# Side-chain swaps in a nanobody against an SIS domain protein

An aspartate in a surface loop was the most distinctive residue of this site, offering a negative charge beside the open backbone of a proline-glycine stretch. It belonged to the target, an SIS domain-containing protein from Alphaproteobacteria, and the binder was a 117-residue nanobody (VHH). Nothing here was measured: the structures and binding outcomes were all computed.

Target sequence: MTSSFTTMLLTALALLDKSTPDCNILSNEADRLLPELHHWASQQPIAERIVFVGSGALTHIARESALKIMELTGGKTPVLWDSALGFRHGPKSFVTPQTHVISLISSDPYTACYDNDLANELCSQFPTITQTTIGPGPGADIRIKTDLPDHWNAVLYVLAAQVLSVHWSAALGLNVDDPFAGQGTLTRVVSGVKLYPPEDA

Starting nanobody: QWQLVESGGGLVQAGGSLRLSCTASGFTIDDARMGWYRQTAGNEREWVAFINMDDYIEYADSVKGRFTISRDNAKNTVYLQMNSLKPEDTAVYYCAARDRLSAPWSWGQGTPVTVSS

Numbering runs sequentially along each chain and follows no antibody scheme. The aspartate was target D141, and in the starting model it formed salt bridges with binder R33 in CDR1 and R98 in CDR3. CDR2 lay against target P138 and G139, while CDR3 also reached target E36, H39, W40, Q44 and Q131. Binder framework residues Y37, R45, W47 and W107 covered the target's N120, C123, S124 and P127.

Each variant was built on the best design so far, called the incumbent, and compared with it.

## E58L

E58L versus the incumbent in predicted binding: advantage to the incumbent. Binder E58, in CDR2, only grazed target N116 in the starting model, and the leucine variant could not be placed with confidence. So faint a contact did not explain the result, though a side chain unable to form hydrogen bonds plausibly suited this polar helix face poorly. The glutamate stayed.

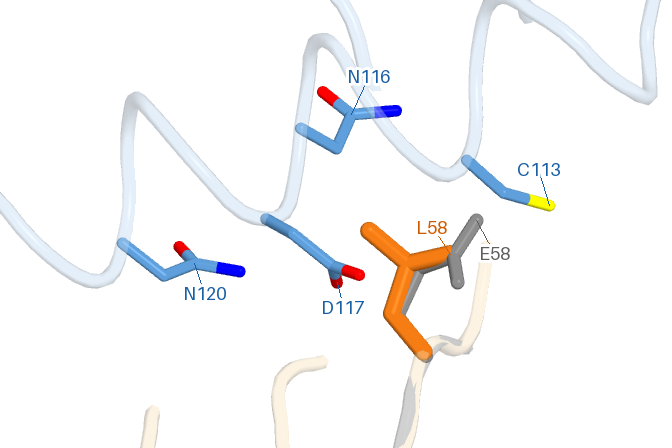
E58L laid onto the earlier design's pose, with the old side chain in gray, the new one in orange, and target C113, N116, D117 and N120 in blue. In every panel, a dashed line is a polar contact in that particular model; a bond that most other predictions lack is treated as absent in the text.

## Y56L

After Y56L, the predicted affinity for the target was far lower. Binder Y56, also in CDR2, had rested on target P138 and G139, whereas leucine gave no reliable binding geometry. Aromatic rings stack well against proline and the exposed backbone of glycine, and a shorter, branched side chain probably could not supply that flat surface. The swap was dropped.

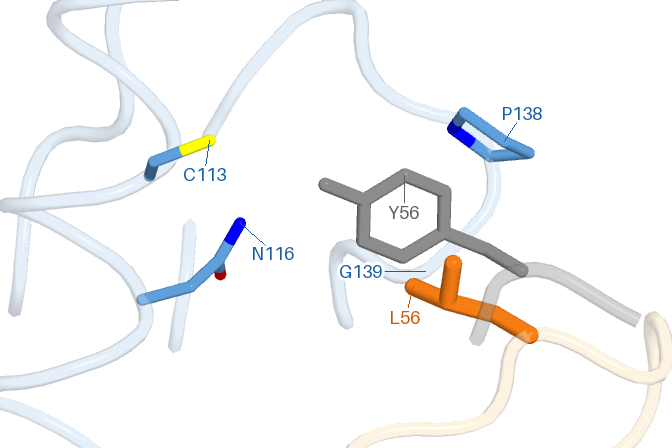
Y56L with target C113, N116, P138 and G139.

## F50M

The predicted affinity conferred by F50M exceeded that of the incumbent. Binder F50 in CDR2 had hardly met target N120, but methionine settled against it. The flexible, unbranched chain may have followed the helix surface more easily than a rigid ring could. This variant became the incumbent.

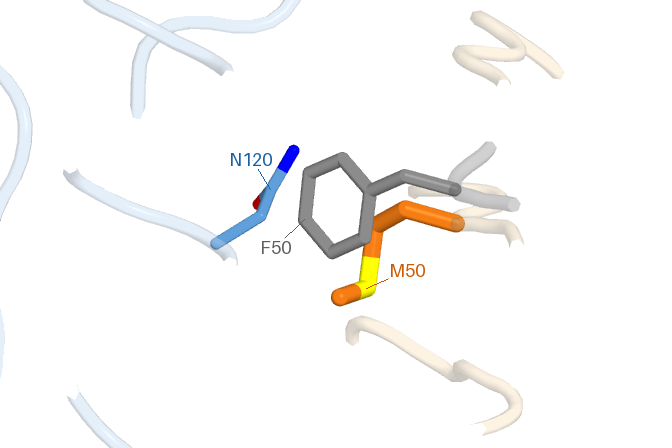
F50M beside target N120.

## Y56S

Y56S against the new incumbent: the modelled binding advantage went to the incumbent. Binder Y56 had covered both P138 and G139 of the target, and serine retained only the contact with P138. The small side chain apparently left too much of the loop uncovered, and keeping a hydroxyl did not make up for losing the ring.

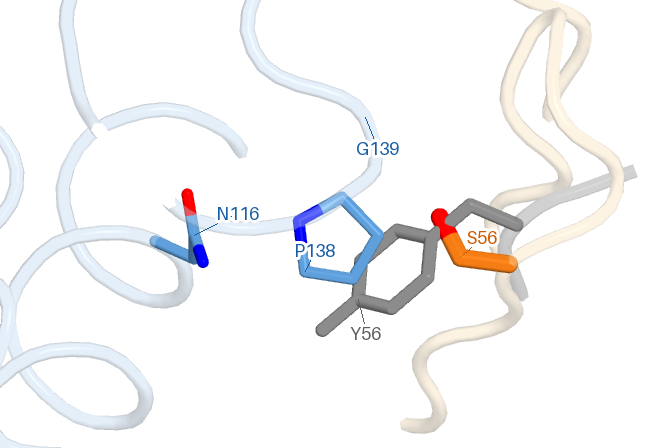
Y56S with target N116, P138 and G139.

## Y56R

After Y56R, the computed affinity was much lower. Where binder Y56 had lain across target P138 and G139, arginine yielded no dependable complex. Arginine has ample length, so reach alone seemed insufficient here. Its flexibility and charge were probably a poor match for an uncharged piece of loop.

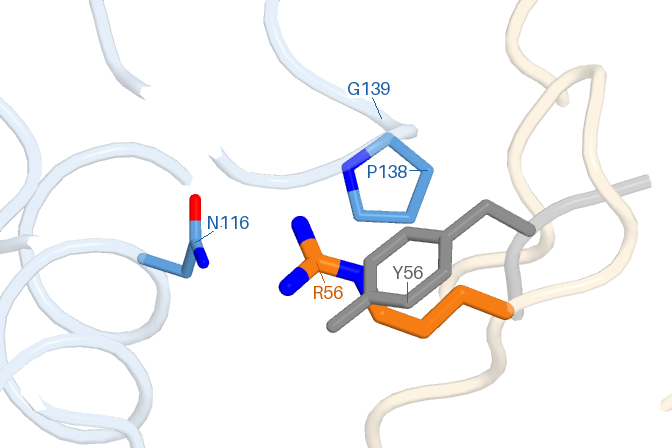
Y56R with target N116, P138 and G139.

## Y56L on the F50M background

The expected affinity with Y56L trailed the incumbent's by a wide margin. Once again, removing the binder's ring from target P138 and G139 left the nanobody's placement uncertain, so methionine at binder position 50 had not made leucine acceptable. Serine had cost less than either leucine or arginine, which suggested that ill-fitting bulk was more disruptive than an empty space.

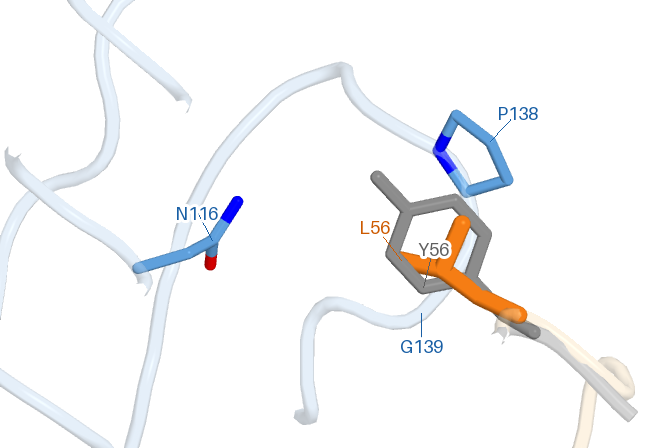
Y56L with target N116, P138 and G139.

## R98N

R98N versus the incumbent in predicted binding: a large advantage to the incumbent. Binder R98 in CDR3 had leaned on target Q131, hydrogen-bonded to its backbone and formed a salt bridge with target D141. The asparagine variant produced no trustworthy model of the complex. Asparagine can donate hydrogen bonds, but it is short and neutral, so it probably could not span the distance from the target's strand to its acidic loop.

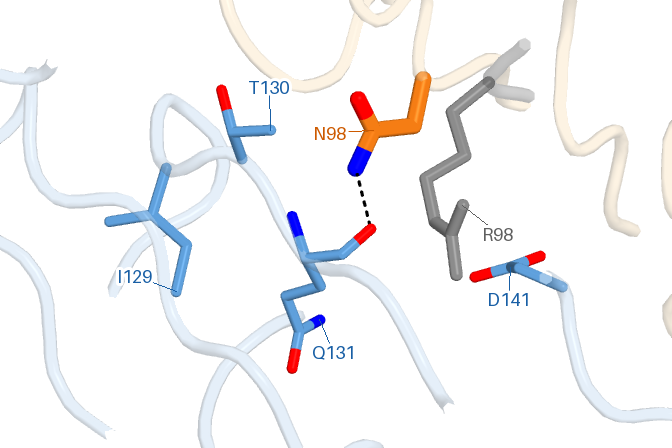
R98N with target I129, T130, Q131 and D141.

## E58K

After E58K, the modelled affinity was far lower. Binder E58 was more engaged in the incumbent than it had been at the start, lying against target N116 and hydrogen-bonding to both N116 and N120. With lysine, no convincing arrangement emerged. A carboxylate accepts hydrogen bonds from asparagine amides, while lysine's charged amine only donates them, which may account for the loss.

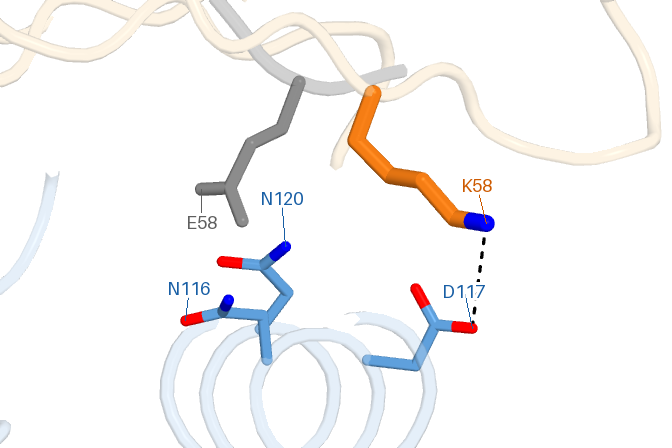
E58K with target N116, D117 and N120.

## E58H

The affinity predicted for E58H fell well short of the incumbent's. This swap also removed the binder carboxylate that had bonded to target N116 and N120, and the variant's position on the target was unresolved. Histidine can accept a hydrogen bond, but with a different reach and geometry. Since hydrophobic, cationic and polar aromatic replacements had all lost, the position appeared to favor glutamate's particular shape and chemistry.

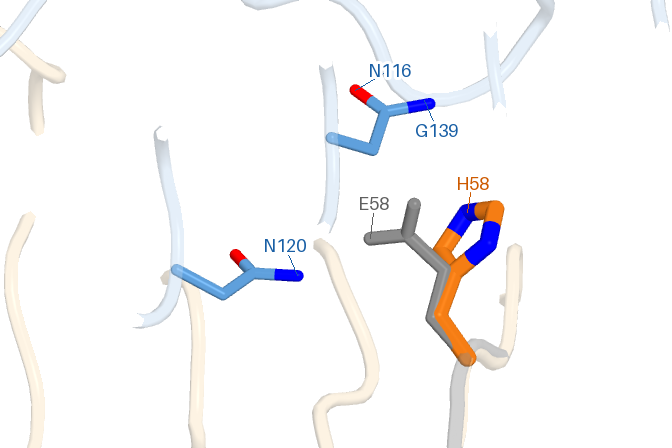
E58H laid onto the earlier design's pose, with target N116, N120 and G139.

## D54F

D54F against the incumbent: computed binding strongly favored the incumbent. Binder D54 in CDR2 had merely brushed target P138, yet the phenylalanine variant could not be positioned reliably. The contacts did not explain a drop this large. Aspartate often stabilizes tight turns, so a change in CDR2 shape was one possibility, and crowding by the ring was another.

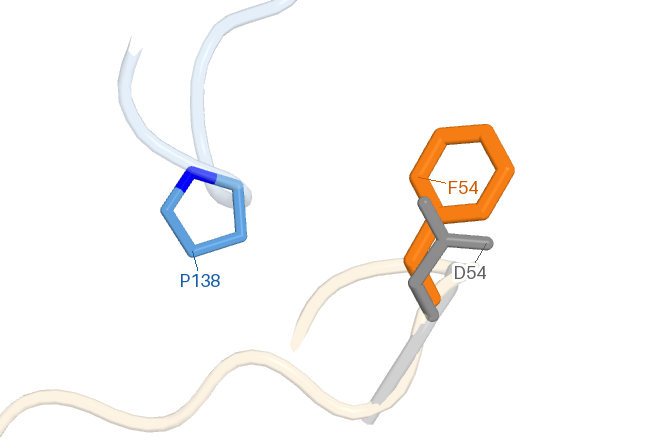
D54F laid onto the earlier design's pose, with target P138.

## Y59P

After Y59P, the predicted affinity was about the same. Neither tyrosine nor proline at this CDR2 position made a lasting contact with the target, which probably explained the tolerance of so drastic a swap right beside binder E58. A tie in modelled binding did not establish that proline was harmless to the fold. The incumbent kept Y59.

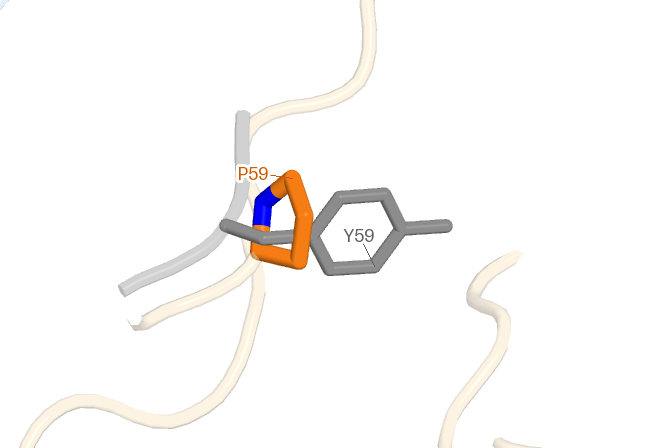
Y59P, with no target residue close enough to be drawn.

## S102T

The computed affinity conferred by S102T roughly equalled that of the incumbent. Binder S102 in CDR3 had only skimmed target Q43, Q44 and T130. Threonine, with its extra methyl group, made firmer contact with Q43, and neighboring binder A103 came to rest on target T130. These added contacts brought no clear benefit, so S102 stayed.

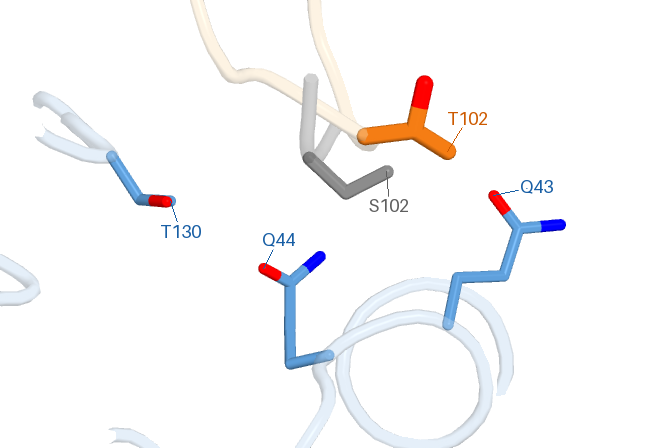
S102T with target Q43, Q44 and T130.

## R100K

R100K versus the incumbent in predicted binding: advantage to the variant. Binder R100 in CDR3 had formed a salt bridge with target E36 in the starting model, but in the incumbent it only lay against target D141. Lysine kept that contact and recovered the bridge to E36, although binder M50 lost its packing against target N120.

Both side chains are positive, so the gain probably came from geometry, with lysine's compact tip perhaps fitting more easily between the acidic residues. The incumbent was now F50M+R100K.

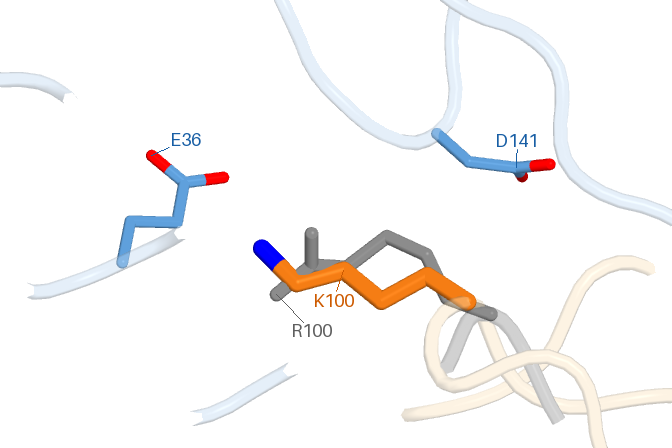
R100K with target E36 and D141.

## P104K

After P104K, the expected affinity was higher. Binder P104 in CDR3 had made only glancing contact with target T128, I129 and T130, whereas lysine lay against T130. Nearby, binder R98 gained a further hydrogen bond to target Q131, and binder A103 pressed against Q131 and formed a backbone-to-backbone hydrogen bond with it.

The lysine formed no salt bridge with the target. Removing proline's backbone restraint may instead have let CDR3 line up with the target strand, though this variant could not separate that effect from lysine's own contact. The swap was carried forward.

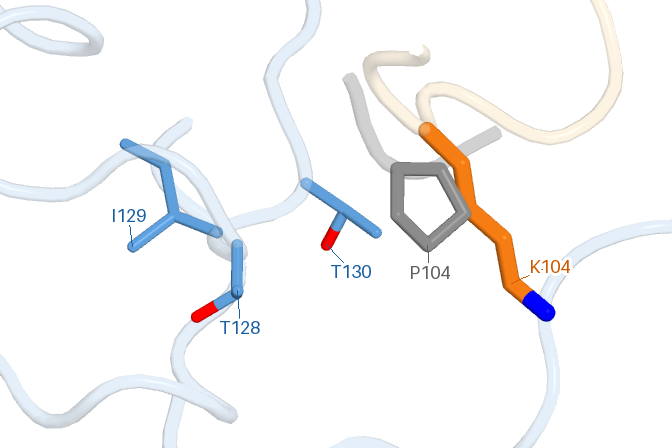
P104K with target T128, I129 and T130.

## A103L

The modelled affinity conferred by A103L trailed far behind the incumbent's. Binder A103 in CDR3 had sat snugly against target T130 and Q131, its backbone bonded to that of Q131. With leucine, no credible bound arrangement was found. Backbone pairing holds chains close together, and there was probably too little room for the larger side chain. Alanine stayed.

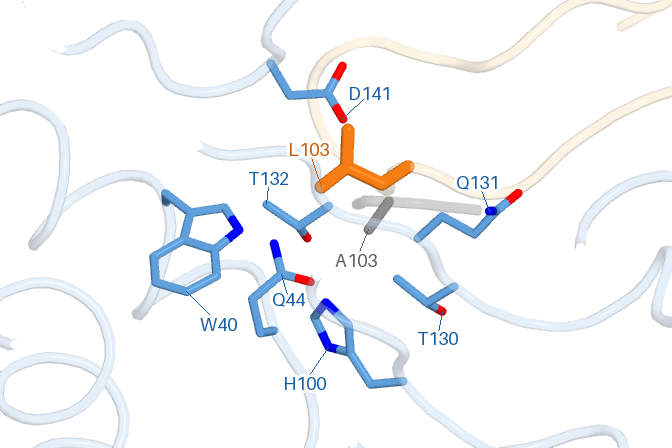
A103L with target W40, Q44, H100, T130, Q131, T132 and D141.

## F50M+R100K+P104K

The best design overall was F50M+R100K+P104K. It was predicted to bind far better than the starting nanobody, and its interface was modelled with confidence.

Final nanobody: QWQLVESGGGLVQAGGSLRLSCTASGFTIDDARMGWYRQTAGNEREWVAMINMDDYIEYADSVKGRFTISRDNAKNTVYLQMNSLKPEDTAVYYCAARDKLSAKWSWGQGTPVTVSS

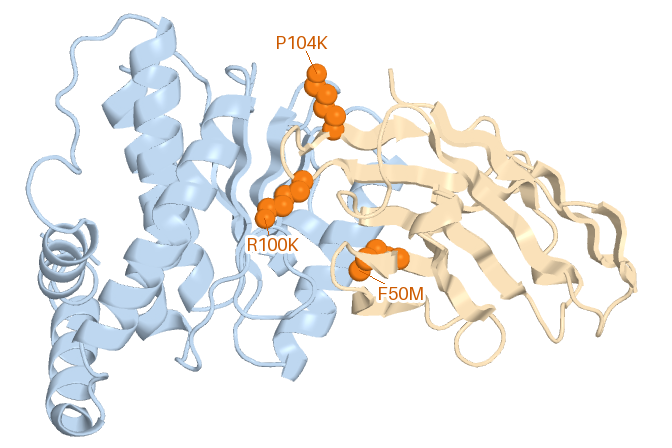
The whole final complex, with the target in pale blue, the binder in pale orange and the side chains that differ from the start as orange spheres.

## What this target wanted from a binder

The predictions favored long, positive side chains facing the acidic residues: binder R33 and R98 toward target D141, and binder K100 toward target E36. In CDR2 they favored tyrosine at 56 over target P138 and G139, and glutamate at 58 toward target N116 and N120. Methionine was preferred to phenylalanine at binder position 50, although its contact with N120 did not persist.

Along the target's T130 and Q131 strand, the models favored a close approach by CDR3, with a small alanine at 103 and lysine in place of proline at 104. Binder Y37, R45, W47, W105 and W107 covered the patch around target C123, and binder L101 met target H39, Q43 and Q44. Like R33, these were never swapped, so their importance was inferred from contacts alone.

The predictions argued against removing the ring at binder position 56, replacing the carboxylate at 58, putting a short neutral residue at 98, or adding hydrophobic bulk at 54 or 103. Binder positions 59 and 102 tolerated the swaps tried, with no expected gain in binding.